The target is a nucleotidyl transferase AbiEii/AbiGii toxin family protein from Bacteroidota.

Target sequence: MDRITKLQLAFCSFLIPDDNSGINELLGTKLRALYQRSKGRDLFDLDYARRNMRVNVDEIIHCFTKYIEFATGKRAPTQKEFLLNIEGKATDSNFIGDMEGLLRPEIKFDVAAAFDWLKADVIQKM

Starting minibinder sequence: PNFSLFEFDKELSEEEFEKLKKRIIDFLEKQGLTKFAKKVKKAKSLFDIAAIFFGDDIDDLLN

All structures and binding effects here come from computation, not measurement.

Q: How does binding shift, if at all, with Asn2Gln+Phe53Trp+Phe54Arg?

A: It is predicted to shift downward, and the variant cannot be placed reliably. In the starting design, binder Asn2 only grazes the target, while Phe53 lies against target Leu7 and Phe11, and Phe54 against target Gln8, Phe11, Leu26 and Thr29. Extra bulk and charge may suit this largely nonpolar patch poorly.

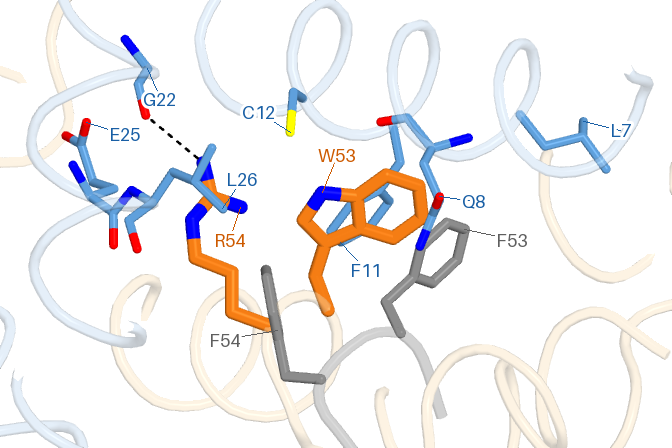
Phe53Trp and Phe54Arg near target Leu7, Phe11 and Leu26, with old side chains gray, new ones orange and target residues blue. Each close-up shows one of several predicted models, with close polar atoms joined by dashes; the text follows the consensus of the predictions, so the two can differ.

Q: Does Phe3Pro lose or gain affinity relative to the incumbent, the best design so far?

A: Neither, by prediction, so the starting design stays. Binder Phe3, in a loop, rests on target Ile16. That contact may be dispensable, although the proline variant's placement is uncertain.

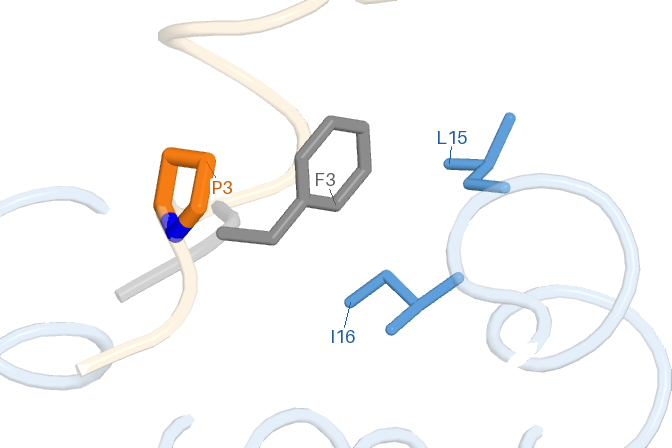
Phe3Pro beside target Leu15 and Ile16.

Q: What is the expected effect of Asn2Gln alone?

A: Essentially none, and it is not kept. The longer amide settles against target Glu59, and binder Glu7 hydrogen-bonds to target His62, but contacts with target Leu26 and Arg37 lapse. This neutrality suggests that the phenylalanine replacements caused the first step's loss.

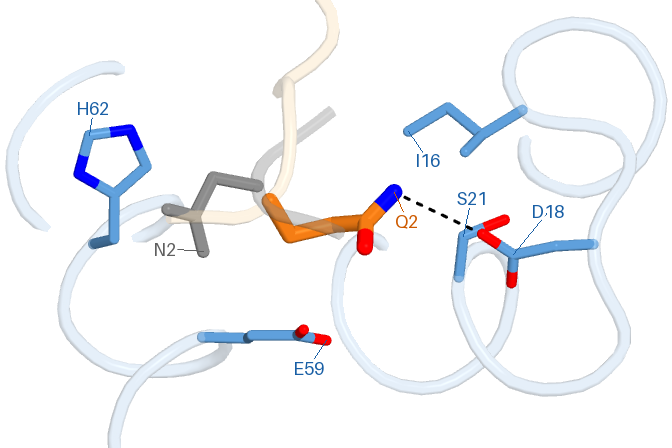
Asn2Gln near target Glu59 and His62.

Q: Does Phe3Pro+Leu5Met+Phe8Val bring stronger binding?

A: Yes, stronger binding is predicted, and this becomes the incumbent. In the binder's first helix, flexible Met5 keeps leucine's contacts with target Leu15 and Tyr67 and its backbone hydrogen bond to target Glu25, against which it now also nestles. Val8 gives up target Leu15, and Pro3 only skims the surface. Binder Ser4 gains target Cys63 and Lys66, while binder Asp59 loses its salt bridge. Phe3Pro alone was neutral, so the other replacements probably contribute.

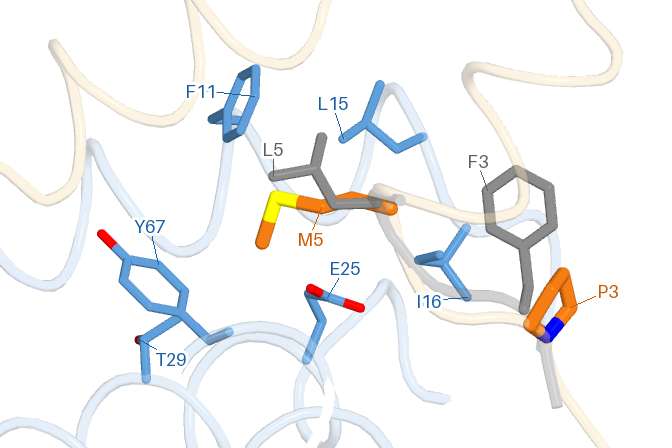
Leu5Met and Phe3Pro near target Leu15, Ile16, Glu25 and Tyr67.

Q: Which way does binding move with Pro1His+Ser4Asn?

A: Downward, in the prediction. Binder Pro1 hardly meets the target, whereas Ser4 sits against target Cys63 and Lys66. Asparagine might crowd that spot, but no dependable model of the complex shows it.

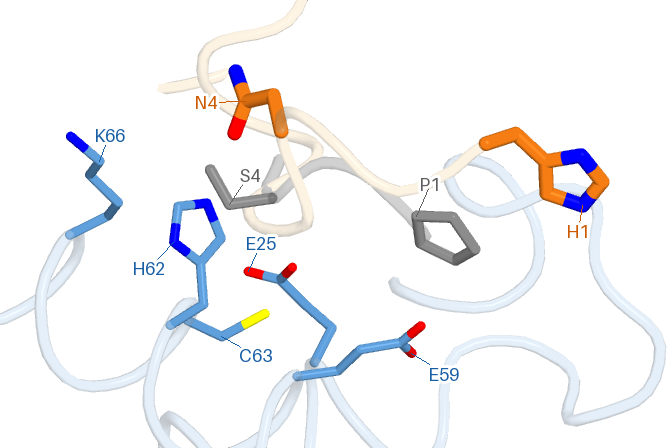
Ser4Asn and Pro1His, overlaid on the earlier design's pose, near target His62, Cys63 and Lys66.

Q: Is affinity lost or gained with Phe6Met+Leu20Ile+Phe53Gln?

A: A large loss is predicted, with no trustworthy placement. In the incumbent, Phe6 meets target Lys66, Tyr67 and Phe70, Leu20 meets target Phe14 and Leu15, and Phe53 meets target Leu7 and Phe11. Removing both rings, one for a polar amide, plausibly strips away nonpolar contact.

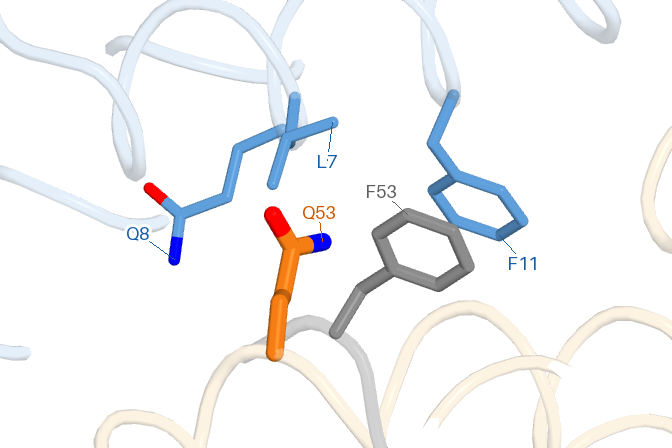
Phe53Gln, superimposed on the earlier design's pose, beside target Leu7, Gln8 and Phe11.

Q: What should be expected of Met5Leu+Phe27Ile+Leu46Ile?

A: Diminished binding is expected. Met5 reverts to leucine, while binder Phe27 normally covers target Leu7, Ala10 and Phe14, and binder Leu46 touches target Phe11 and Leu15. The new geometry is unresolved, but since all three remain hydrophobic, shape probably matters too.

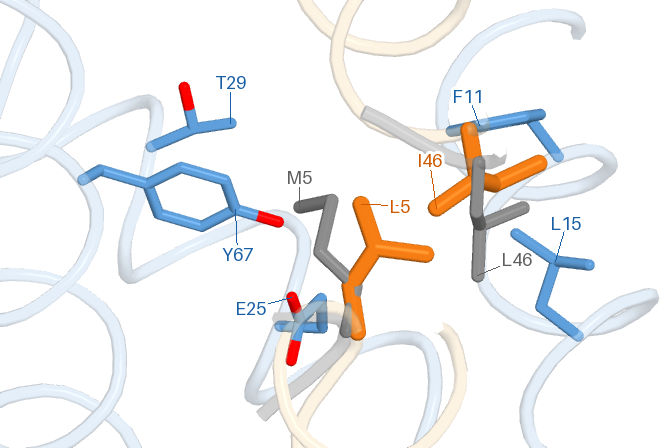
Met5Leu and Leu46Ile near target Phe11, Leu15 and Tyr67.

Q: Does Asp59Glu strengthen binding?

A: No; predicted binding matches the incumbent, which stays. In the binder's last helix, Asp59 just brushes target Ile4. Glutamate reaches further, leaning on that residue and forming a salt bridge with target Arg41, yet these contacts bring no clear benefit.

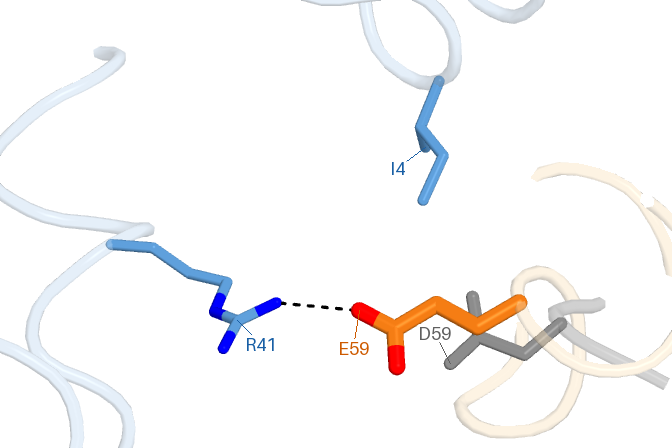
Asp59Glu with target Ile4 and Arg41.

Q: How does Met5Gln+Val8Ile shift binding, if at all?

A: The computed shift is downward, and the binder's position becomes uncertain. Binder Val8 has no lasting target contact, whereas Met5 lies against target Leu15, Glu25 and Tyr67. Glutamine is similar in length but polar, so lost hydrophobic contact is a plausible cause.

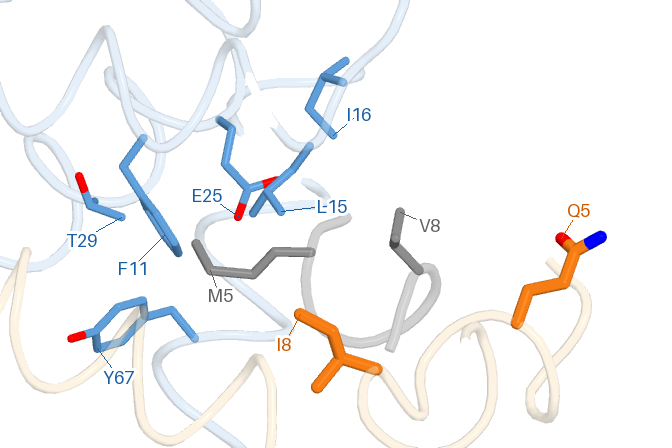
Met5Gln and Val8Ile, set on the earlier design's pose, near target Leu15, Glu25 and Tyr67.

Q: Does Pro3Lys+Leu20Arg+Ile24Leu gain or lose affinity?

A: It is predicted to lose affinity. Binder Pro3 touches the target only lightly, but Leu20 and Ile24, in the second helix, together cover target Phe11, Phe14 and Leu15. A charge or an altered shape could disturb this greasy surface, though no reliable complex confirms it.

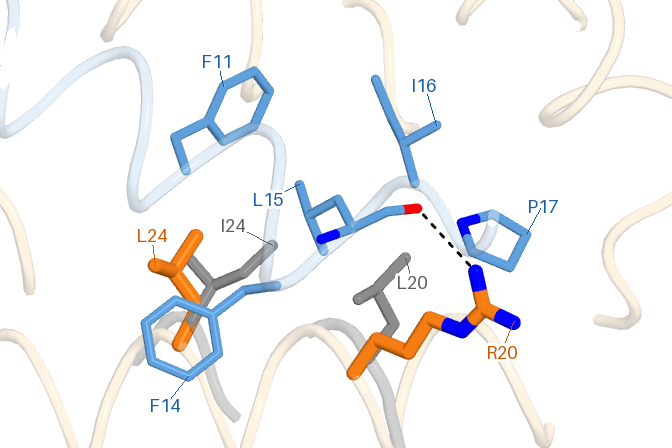
Ile24Leu and Leu20Arg near target Phe11, Phe14 and Leu15.

Q: What effect is expected from Ile49Leu+Phe54Asn?

A: Binding is expected to diminish sharply, and no convincing fit emerges. Binder Ile49 touches target Phe11, and binder Phe54 spans target Gln8, Phe11, Cys12 and Thr29. Small, polar asparagine probably cannot fill the ring's space, although Ile49Leu may share the blame.

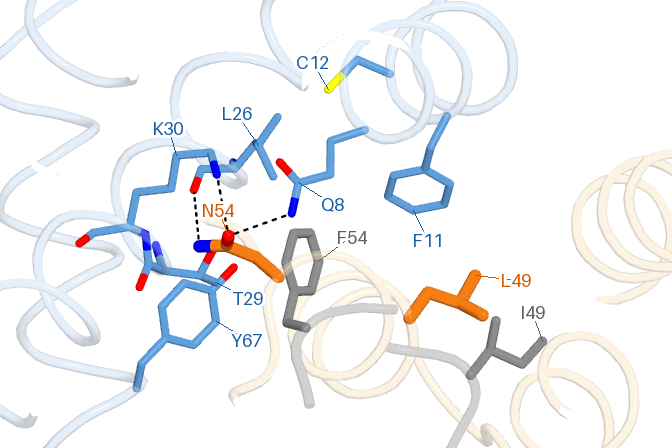
Phe54Asn and Ile49Leu near target Phe11, Cys12 and Thr29.

Q: Does Asp9Ala bind more strongly than the incumbent?

A: Yes, by prediction, and it is carried forward. Neither side chain makes steady contact with the target, so the effect seems indirect: alanine favors helices and may steady the binder's first one. Nearby, binder Pro1, Asn2 and Met5 gain contacts with target His62, Glu59 and Phe11, respectively.

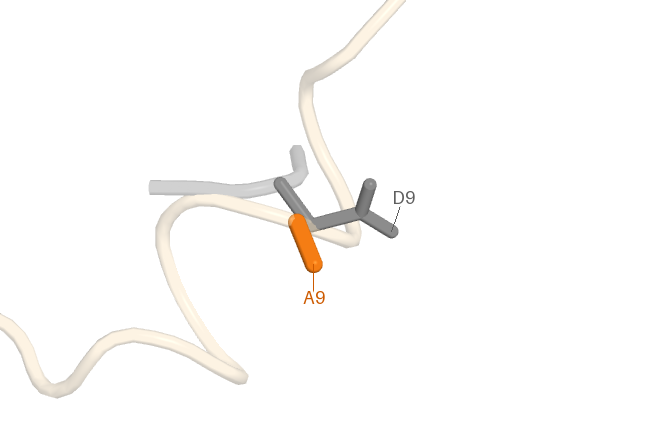
Asp9Ala, with no target residue near enough to draw.

Q: How does binding respond to Ser4Pro+Ala50Met?

A: It is predicted to shift strongly upward, giving a new incumbent. In the binder's fourth helix, Ala50 touches only target Phe11; methionine also reaches target Leu15 and Tyr67, apparently filling spare nonpolar space. Pro4 trades serine's contacts with target Cys63 and Lys66 for target Ile16, and may stiffen the start of its helix. The previous step's new contacts give way to hydrogen bonds from binder Pro1's backbone to target His62 and from binder Asn2 to target Lys66. Neither replacement can be credited separately.

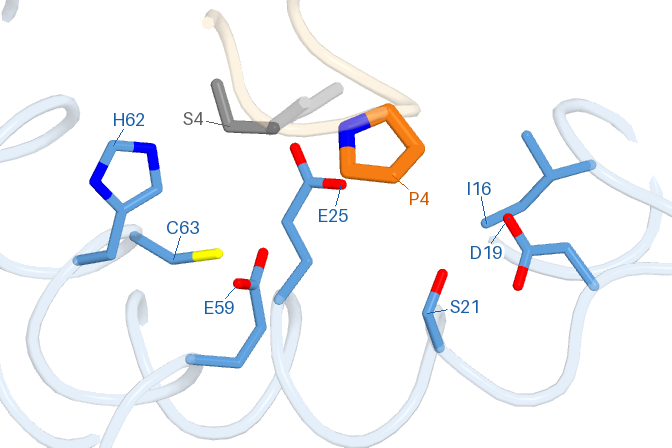
Ser4Pro near target Ile16, Glu25 and Cys63.

Q: Is affinity gained or lost with Leu33Val+Asp59Glu+Leu62Met?

A: A gain is predicted, and all three are kept. Binder Met62 extends leucine's contact with target Ile4 to target Arg3 and Leu7. Binder Glu59 forms salt bridges with target Arg37 and Arg41, where aspartate reached only the latter. The smaller Val33 withdraws from target Leu7, which binder Gln31 now touches. Asp59Glu alone was neutral in an earlier design, so it may not account for the gain.

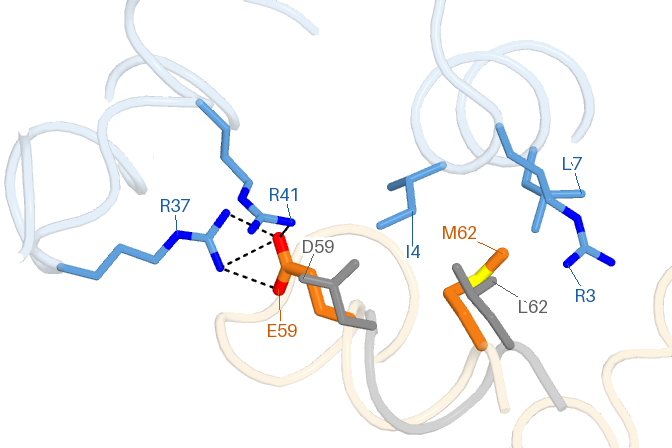
Asp59Glu and Leu62Met with target Arg3, Ile4, Leu7, Arg37 and Arg41.

Q: What is the expected effect of Phe54Tyr+Asp56Glu?

A: Much weaker binding is expected. Binder Asp56, in a loop, forms a salt bridge with target Arg32 and a backbone hydrogen bond to target Arg37; glutamate keeps the charge but loses both. Tyr54 retains most of phenylalanine's contacts, exchanging target Cys12 for Gln8. The disrupted loop contacts or a poorly accommodated hydroxyl could be responsible.

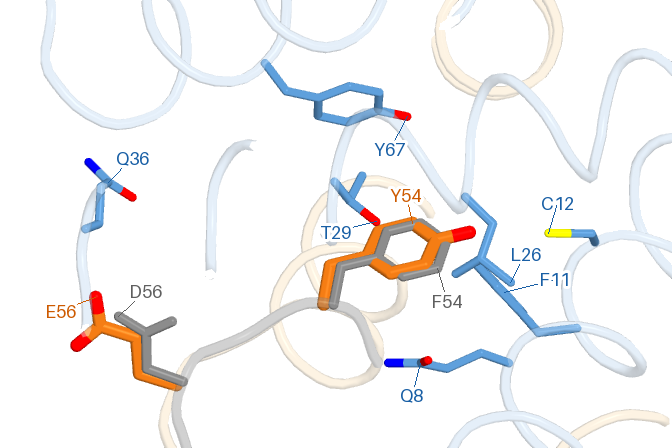
Phe54Tyr and Asp56Glu near target Phe11, Leu26, Thr29 and Gln36.

Q: Does Asn2Tyr+Phe6Arg+Met62Gln yield stronger binding?

A: No; modelled binding is about equal, and the incumbent stays. Tyr2 loses the hydrogen bond to target Lys66, and Gln62 retains only target Ile4. Arg6 still lies along target Tyr67 and Phe70, as its long side chain allows. New contacts from binder Pro3, Pro4 and Met5 may offset the losses.

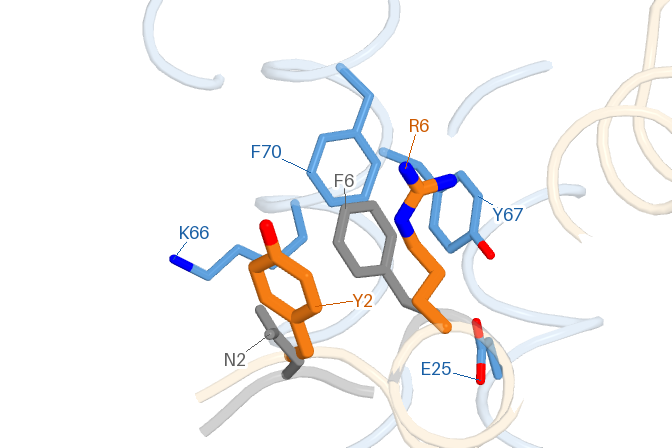
Phe6Arg and Asn2Tyr near target Lys66, Tyr67 and Phe70.

Q: How does binding shift, if at all, with Pro1His+Leu20Tyr?

A: No real shift is predicted, so neither is kept. Binder His1 adds hydrogen bonding and close contact with target His62, while Tyr20 keeps target Leu15 but lets go of Phe14. The changes may cancel.

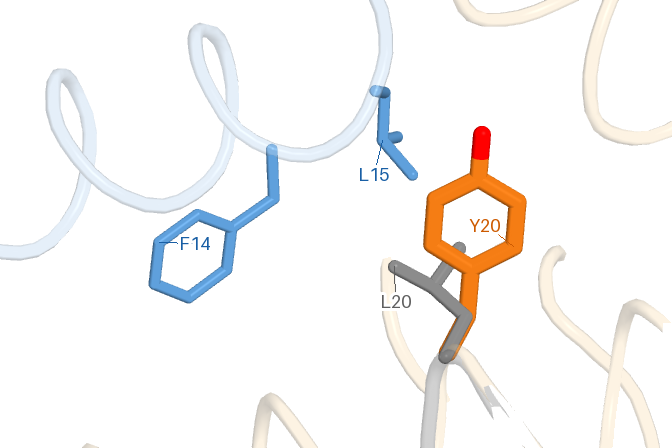
Leu20Tyr beside target Phe14 and Leu15.

The best design overall carries Phe3Pro+Ser4Pro+Leu5Met+Phe8Val+Asp9Ala+Leu33Val+Ala50Met+Asp59Glu+Leu62Met. It is predicted to bind far better than the start, with a confidently modelled interface.

Final sequence: PNPPMFEVAKELSEEEFEKLKKRIIDFLEKQGVTKFAKKVKKAKSLFDIMAIFFGDDIEDLMN

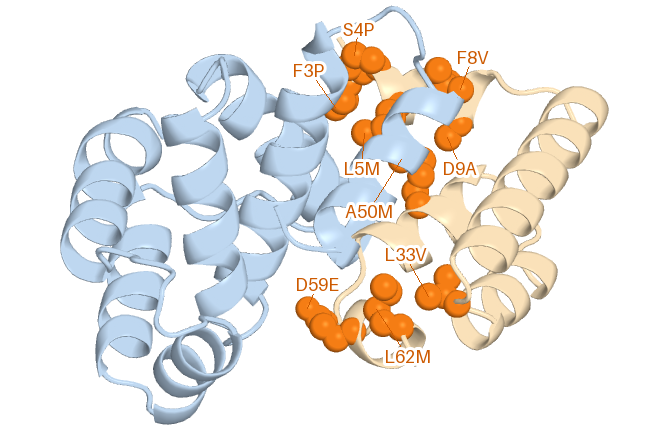
The final complex, target pale blue and binder pale orange, with side chains that differ from the start as orange spheres.

The predictions favor a well-fitted hydrophobic surface over target Leu7, Phe11, Phe14 and Leu15, extending to Tyr67 and Phe70. The binder supplies it with phenylalanines at 27, 53 and 54, aliphatic residues at 20, 24, 46 and 49, and methionines at 5 and 50. At the edges, they favor binder prolines at 3 and 4, helix-friendly Ala9, and acidic Asp56 and Glu59 facing target Arg32, Arg37 and Arg41. Binder positions 2, 6 and 62 appear more tolerant.

They disfavor polar replacements at binder positions 5, 53 and 54, charge at 20, and even conservative changes to the Phe54 and Asp56 pair, though these verdicts all rest on combined replacements. An added salt bridge or hydrogen bond does not by itself ensure better predicted binding.